Client: The target is a carrier domain-containing protein from Streptomyces, possibly just one domain of it, and the binder is a nanobody.

Target sequence: MTGSPATPDEDRLIEPLRAIWAEVLGRDVEPDDDFLDLGGGSLHAIRIVHRVEEEYATELSVRSVLETRTVVRMARHLARVLHTERP

Starting nanobody, numbered sequentially along its chain: EVQLVESGGGLVRAGGSLRLSCAASLRPEDRDKALMGWFRQDPGKEREFVAAINWAVGITSYPDSVKGRFTISKDNARNAVYLQMNNLKPEDTAVYYCAVRIYDRELGRLVDYWGQGTQVTVSS

A model of the two together, with the target as the first chain:
């Protein structure tokens, strides 16, 4: 995983998202672990989205969890959403 | 029920500065998860987004029309956000509204609350 360096905003989201994944999946999670390899499925993705909506007051799609596959990539996605979000 | 109180509006000459404040009646656990921001509106026009800050991570958002001139910030101790407005122009004249979006656990969804607004007038 050697793409573009994470921005400061992305870095700040990694640990909170990792914690959400770990809670929902019921296991230890590293930032680059693959959601499907961790045993993640649709129900887990729904629970993660609900936790993100609660913690960040923003809507996120279940599909985005499945497509980003890792905490690091989800953090990048969420940072972009938050930078464009308007109440 | 969330209450928002804006202050800091007034009359200022073009090129000047104002700082708006918005105090929110939020519990710390709700505040820490809120999206707060500012909108403005001229009579007969739609509200225009001005600035937002996500409290949990401090991420901010601005439209191009104010970027570089306006800065939103938060104050954890006072449950408040501020809008610092520099290099004000007559076009910035409007009623400025504070808004907050939080997750309502009883309703199971995101809910928006609005302040009453504060007038900013920029004269040439």
């Amino acid at each position: 995983m050697t793409g573009s360096p994470a921005t400061p905003d992305e870095d700040r989201l990694i640990e909170p998202l990792r914690a959400i994944w770990a809670e929902v999946l019921g296991r230890d999670v590293e930032p680059d672990d693959d959601f499907l390899d961790l045993g993640g499925g649709s129900l887990h993705a729904i629970r993660i989205v609900h936790r993100v909506e609660e913690e960040y007051a923003t809507e996120l799609s279940v599909r985005s969890v499945l497509e980003t596959r890792t905490v690091v990539r989800m953090a990048r996605h969420l940072a972009r959403v938050l930078h464009t979000e308007r109440p | 029920e969330v209450q928002l109180v804006e202050s800091g509006g007034g009359l200022v000459r073009a090129g000047g500065s104002l700082r708006l404040s918005c105090a929110a009646s939020l519990r710390p656990e709700d505040r820490d998860k809120a999206l707060m921001g500012w909108f403005r509106q001229d009579p007969g026009k739609e509200r225009e987004f001005v600035a937002a800050i996500n409290w949990a991570v401090g991420i901010t958002s601005y439209p191009d029309s104010v970027k570089g001139r306006f800065t939103i910030s938060k104050d954890n101790a006072r449950n408040a956000v501020y809008l610092q407005m520099n290099n004000l122009k007559p076009e910035d004249t409007a009623v400025y509204y504070c808004a907050v979006r939080i997750y309502d656990r009883e309703l199971g969804r995101l809910v928006d609350y609005w302040g009453q607004g504060t007038q900013v007038t920029v004269s040439s």

Where is the site?

Consultant: It spans target helix residues around Leu13, Tyr56 and Leu82, the loop from Ala57 to Glu59, and the tail ending at Pro87. All structures and binding outcomes here are computed, not measured. Each step is compared with the reference, the best design up to that point.

Client: Does L35S sacrifice binding strength?

Consultant: No, predicted strength improves, making this the reference. In CDR1, Leu35 rests against target Glu85 and Pro87, whereas serine only grazes target Ala57. Fewer contacts hardly explain a gain, though a polar group may suit the nearby acid better.

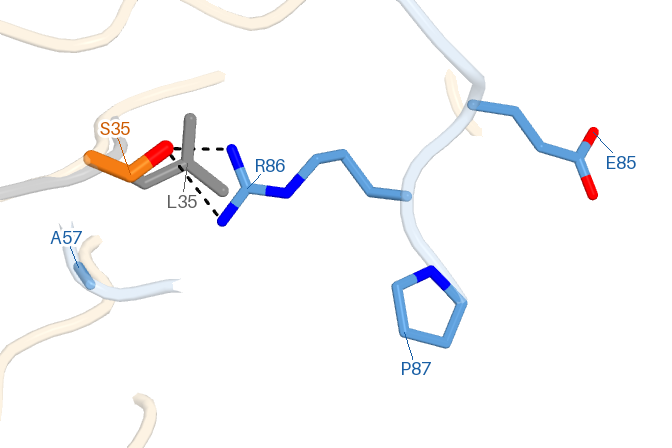
L35S near target Ala57, Glu85 and Pro87, with the old side chain gray, the new one orange and target residues blue. Dashes in these pictures mark polar contacts in a single prediction; the text follows the consensus of the predictions, so the two can differ.

Client: Tell me if V57E compromises binding.

Consultant: Yes, predicted binding is badly compromised, with no reliable pose. Val57 in CDR2 nestles against target Arg12, Leu13 and Tyr56, and its backbone hydrogen-bonds to that arginine. Glutamate probably pays too much for burying its charge in this largely nonpolar patch.

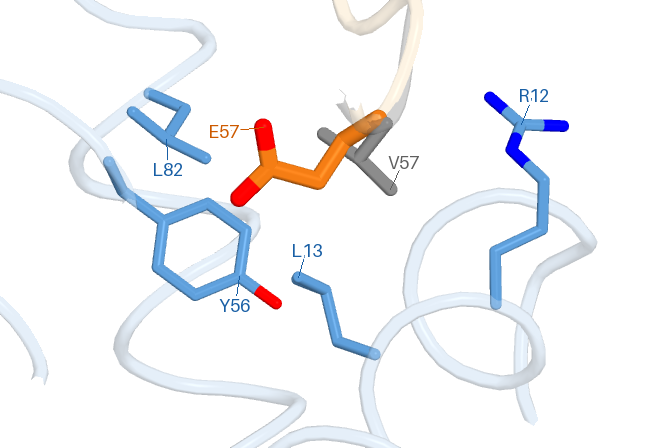
V57E laid onto the reference pose, beside target Arg12, Leu13 and Tyr56.

Client: Is the I59W+Y103K variant predicted to be the better binder here?

Consultant: No, it is predicted far worse and has no convincing placement. Ile59 in CDR2 fits among target Asp9, Ala79, Leu82 and His83, where tryptophan may be too large. Tyr103 in CDR3 leans on target Glu54, and lysine removes its ring. Either substitution could be responsible.

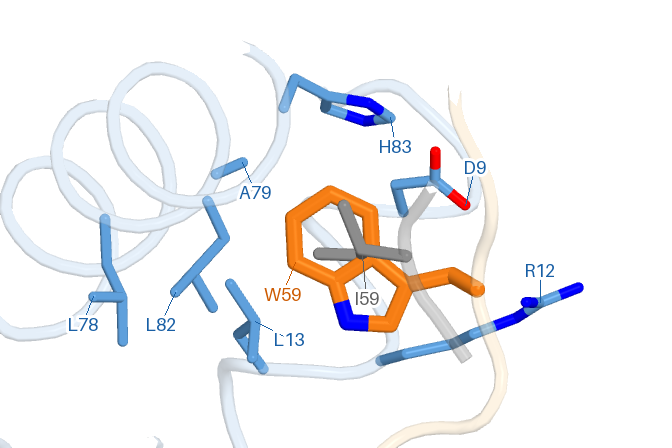
I59W among target Asp9, Ala79, Leu82 and His83.

Client: If the S35D+N54F variant were made, would it lose grip on the target?

Consultant: Yes, its predicted grip loosens sharply, leaving the pose uncertain. Asn54 in CDR2 hydrogen-bonds to the backbone of target Tyr56, which a phenylalanine side chain cannot do. Replacing binder Ser35, which skims target Ala57, also brings negative charge to an acidic site. Their effects cannot be separated.

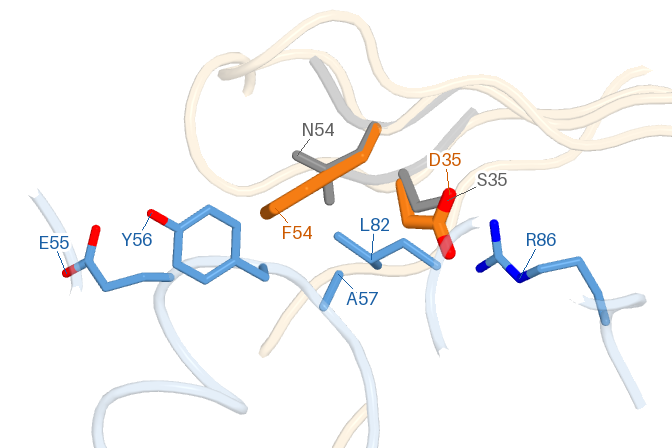
S35D+N54F laid onto the reference pose, near target Glu55, Tyr56 and Ala57.

Client: Would you expect R101S to loosen this binder's hold on the target?

Consultant: Yes, the modelled hold loosens greatly, and no dependable pose remains. Arg101 in CDR3 lies against target Ala57 in the reference, and forms a salt bridge with target Glu85 in the starting design. Serine presumably lacks the reach and charge needed here.

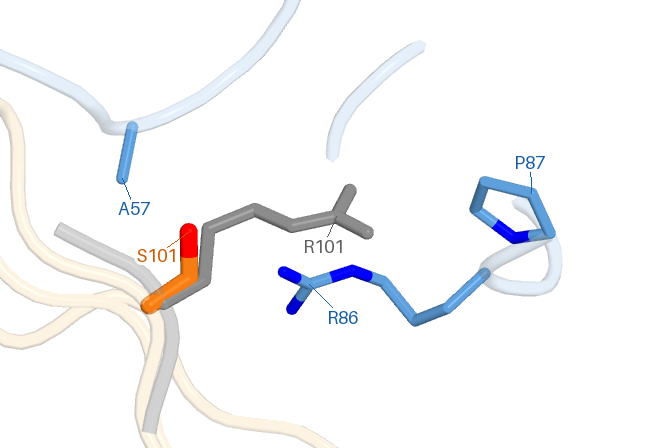
R101S laid onto the reference pose, near target Ala57, Arg86 and Pro87.

Client: Does I102L cost any binding strength?

Consultant: No, predicted strength is preserved, and the reference stays. Ile102 in CDR3 just brushes target Ala57, and leucine makes no lasting contact, so little seems to be at stake.

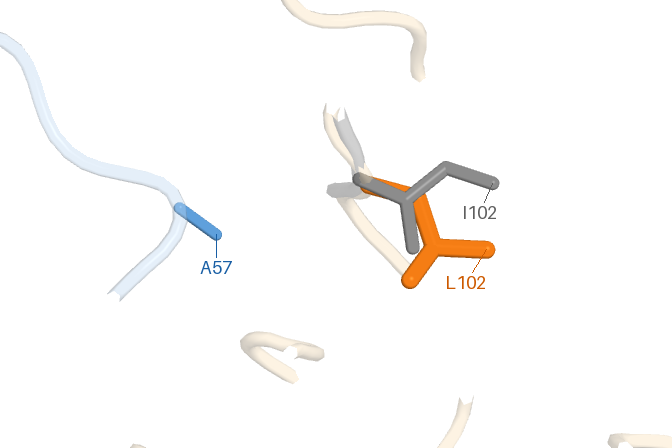
I102L near target Ala57.

Client: Tell me whether Y103F compromises binding.

Consultant: No, predicted binding is intact but no better, so tyrosine stays. Binder Tyr103 lies against target Glu54, and phenylalanine covers both Glu53 and Glu54. The hydroxyl appears dispensable.

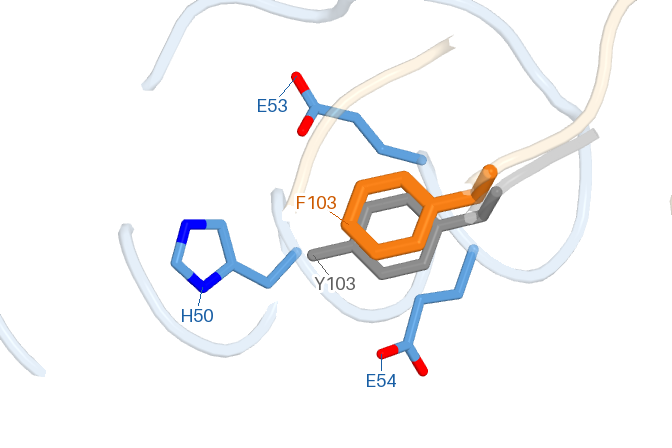
Y103F beside target His50, Glu53 and Glu54.

Client: Is W55M predicted to give the better binder?

Consultant: Yes, it is predicted better and joins the reference. Neither tryptophan nor methionine at this CDR2 position touches the target consistently, so contacts do not explain the gain. An indirect effect on the loop is possible.

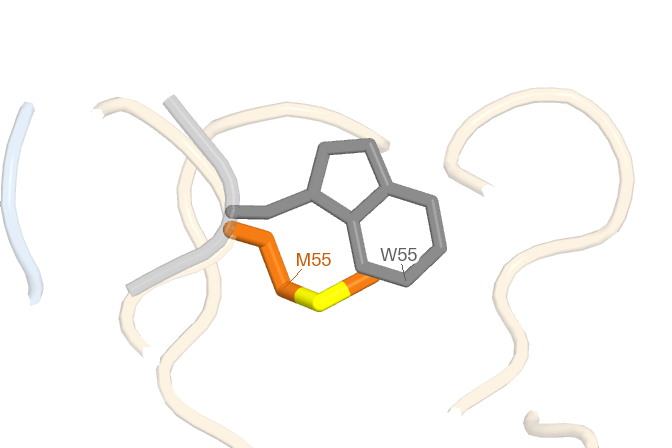
W55M, with no target residue close enough to draw.

Client: If N54E+S61W were made, would it lose grip?

Consultant: Yes, its computed grip is much looser, with no trustworthy pose. In the binder's CDR2, Asn54 bonds to the target's Tyr56 backbone and touches Leu82. Binder Ser61 sits against target His83 and bonds to the backbones of His83 and Glu85. Glutamate cannot donate a hydrogen bond as asparagine can, and tryptophan may crowd the helix end; either could matter.

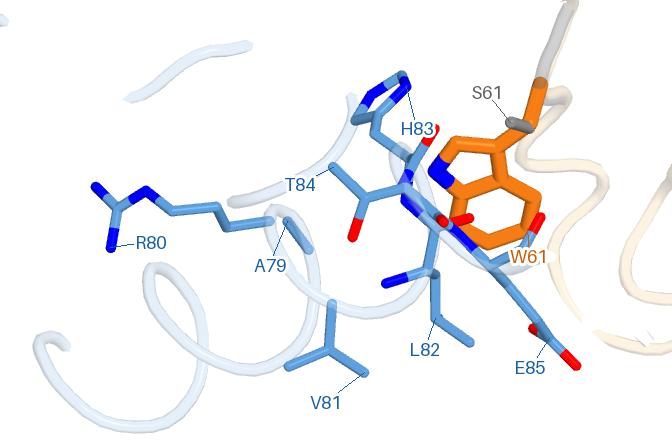
S61W laid onto the reference pose, near target Leu82, His83, Thr84 and Glu85.

Client: Would you expect D32G to loosen the hold?

Consultant: No, the predicted hold is about unchanged, and the substitution is not kept at this step. Aspartate and glycine at this CDR1 position both make only glancing contact with target Glu55.

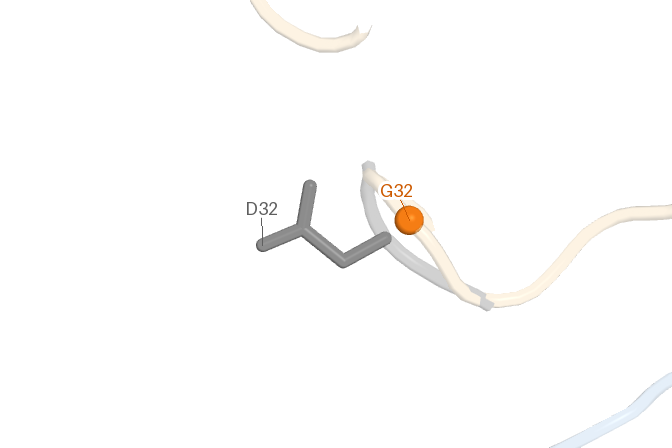
D32G, with no target residue near enough to show.

Client: Does D112S sacrifice strength?

Consultant: No, predicted strength improves, and this becomes the reference. Asp112 in CDR3 has no stable target contact, while serine grazes target Pro87. Binder Arg101 gains hydrogen bonds to the backbones of target Ala57 and Arg86, although binder Phe49 loses contact with target Pro87, and binder Ser61 its bond to target Glu85. Removing a negative charge may free the arginine to engage the target.

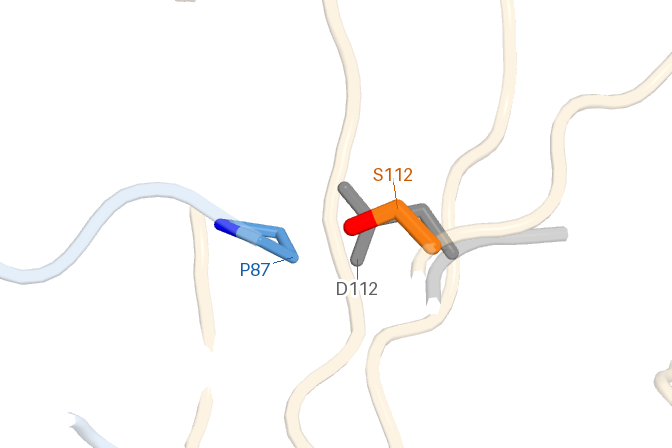
D112S near target Pro87.

Client: Tell me if S61M+L110M compromises binding.

Consultant: Yes, predicted binding is severely compromised. Binder Met61 extends past target His83 to Thr84 and Arg86 but gives up serine's hydrogen bond. In CDR3, Leu110 covers target Ala57, Thr58 and Glu59, whereas methionine keeps only Ala57. Binder Arg101 also loses both bonds to the target backbone. The pair seems to unsettle the fit, with neither substitution singled out.

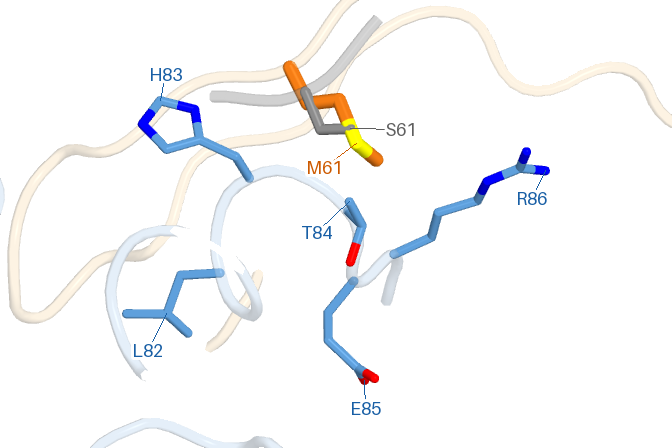
S61M beside target His83, Thr84 and Arg86.

Client: Is the Y103L variant predicted to be the better binder?

Consultant: No, it is predicted comparable, so the reference stands. Binder Tyr103 here hydrogen-bonds to target His50 and rests on His50 and Glu54. Leucine keeps only the Glu54 contact, while binder Arg105 gains a salt bridge to that glutamate, perhaps compensating. A ring looks optional.

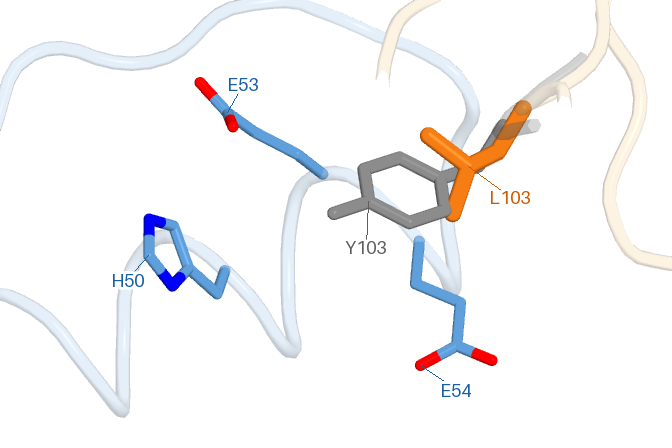
Y103L beside target His50, Glu53 and Glu54.

Client: Would a K33R+R101E variant lose grip on the target?

Consultant: Yes, its predicted grip loosens drastically, and no credible pose emerges. Lys33 in CDR1 pairs with target Glu55, a charge match arginine could preserve. Binder Arg101 forms a salt bridge with target Glu85, touches Pro87 and makes its two backbone bonds. Given R101S, reversing that charge is the likelier cause, though K33R is not tested alone.

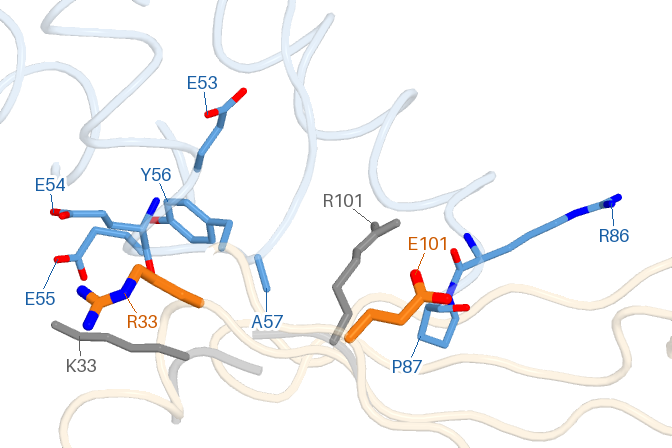
K33R+R101E laid onto the reference pose, near target Glu55, Ala57, Arg86 and Pro87.

Client: Would you expect S35Q to loosen the hold?

Consultant: No, the modelled hold is essentially unchanged, and serine stays. Binder Ser35 skims target Ala57 and Pro87, while glutamine settles against Pro87. Since the longer side chain fits, serine's advantage over leucine may reflect polarity more than size.

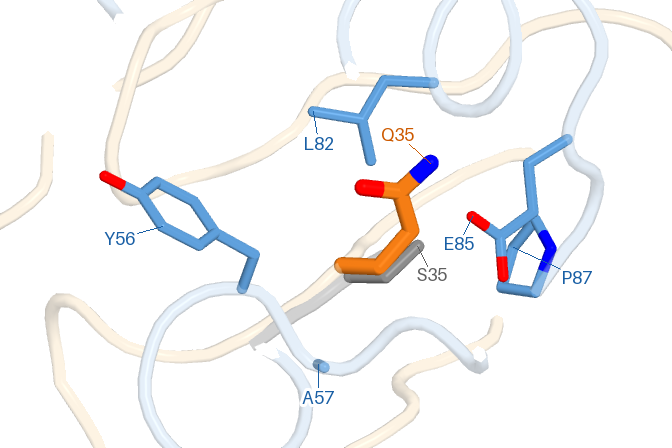
S35Q near target Ala57, Glu85 and Pro87.

Client: Does D32G+S61V sacrifice binding strength?

Consultant: No, predicted strength improves, and both enter the reference. Binder Gly32, like aspartate, scarcely meets target Glu55. Binder Val61 stays against target His83 without serine's hydrogen bond. Elsewhere, binder Arg105 gains a salt bridge with target Glu54, and binder Ile59 loses contact with target Ala79. D32G alone is neutral on an earlier reference, which hints that compact, nonpolar valine helps, but the two may act together.

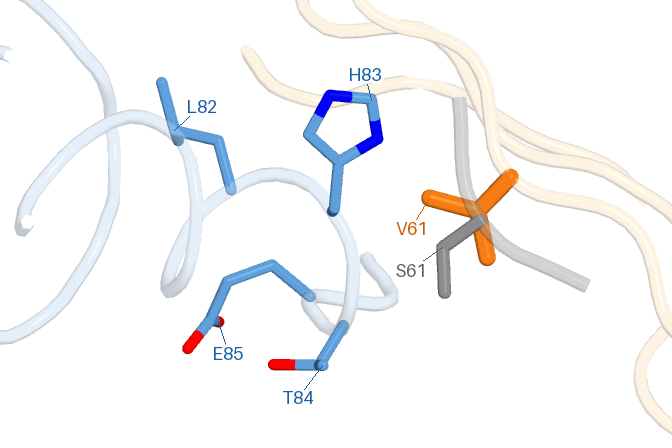
S61V beside target Leu82, His83, Thr84 and Glu85.

Client: Tell me whether V100I+L110Y compromises binding.

Consultant: Yes, predicted binding suffers heavily. At CDR3 position 100, either residue only brushes target Pro87. Binder Tyr110 keeps leucine's contacts with target Ala57, Thr58 and Glu59, and adds a hydrogen bond to the Glu53 backbone. However, binder Lys33 loses its packing and salt bridge with target Glu55, and binder Arg101 its bond to target Arg86. The added bulk of either substitution may shift the binder.

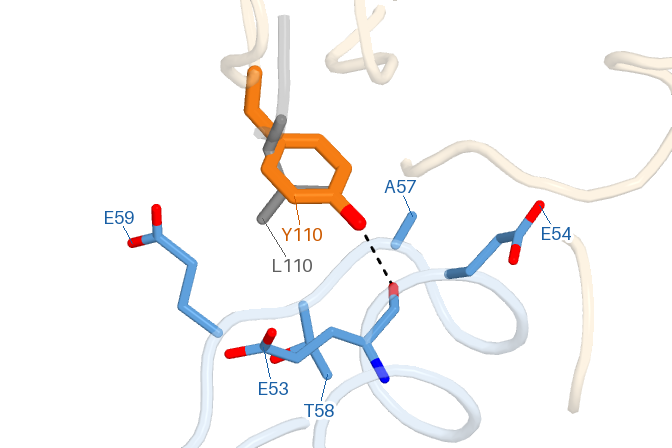
L110Y beside target Glu53, Ala57, Thr58 and Glu59.

Client: Is K33V+A34S predicted to be the better binder?

Consultant: No, it is predicted far worse. Binder Val33 still touches target Glu55 but cannot form lysine's salt bridge. Next door in CDR1, alanine and serine alike just graze target Ala57. The lost charge pair is the more plausible cause, though A34S may contribute.

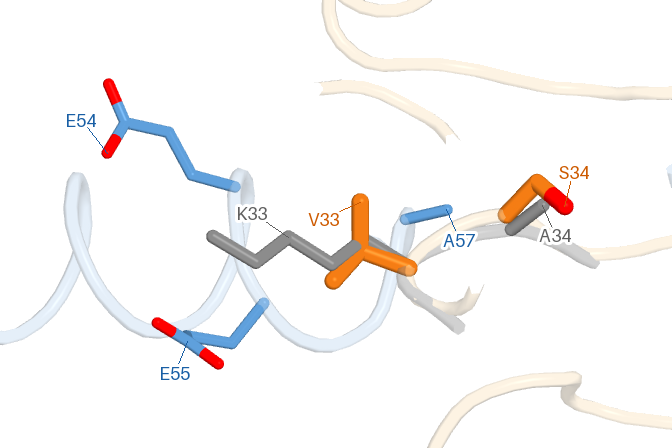
K33V+A34S near target Glu54, Glu55 and Ala57.

Client: Which design is best overall?

Consultant: The one carrying D32G+L35S+W55M+S61V+D112S. It is predicted to bind far better than the start, with a confidently modelled interface.

Its sequence: EVQLVESGGGLVRAGGSLRLSCAASLRPEDRGKASMGWFRQDPGKEREFVAAINMAVGITVYPDSVKGRFTISKDNARNAVYLQMNNLKPEDTAVYYCAVRIYDRELGRLVSYWGQGTQVTVSS

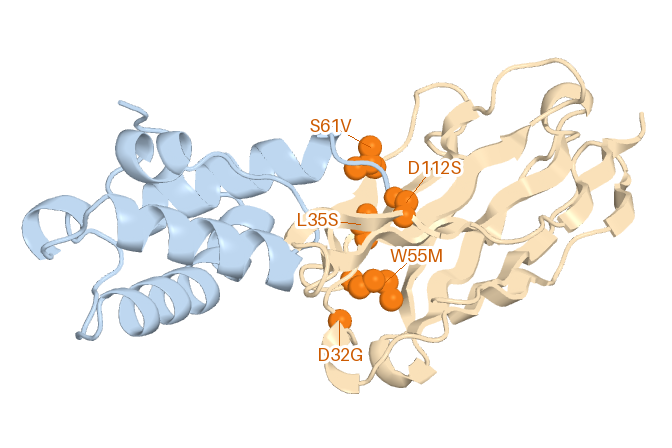
The final complex, with the target pale blue, the binder pale orange and side chains that differ from the start as orange spheres.

Client: What does this target want from a binder?

Consultant: The predictions favor positive charges facing its glutamates: binder Arg101 at target Glu85, Lys33 at Glu55 and Arg105 at Glu54. The first has the clearest support and also bonds to the target backbone.

They favor modest nonpolar side chains too: binder Val57 at target Leu13, Ile59 at Leu82 and His83, Val61 at His83, and Leu110 across Ala57 to Glu59. Binder Asn54 supplies a hydrogen bond to the target's Tyr56 backbone. Neutral polar residues suit binder positions 35 and 112, methionine beats tryptophan at 55, and 103 accepts tyrosine, phenylalanine or leucine.

Avoid glutamate at binder position 57 and losing Arg101. Be wary of replacing binder Lys33, Asn54 or Leu110, or putting large side chains at 59 or 61, although those warnings rest on paired substitutions.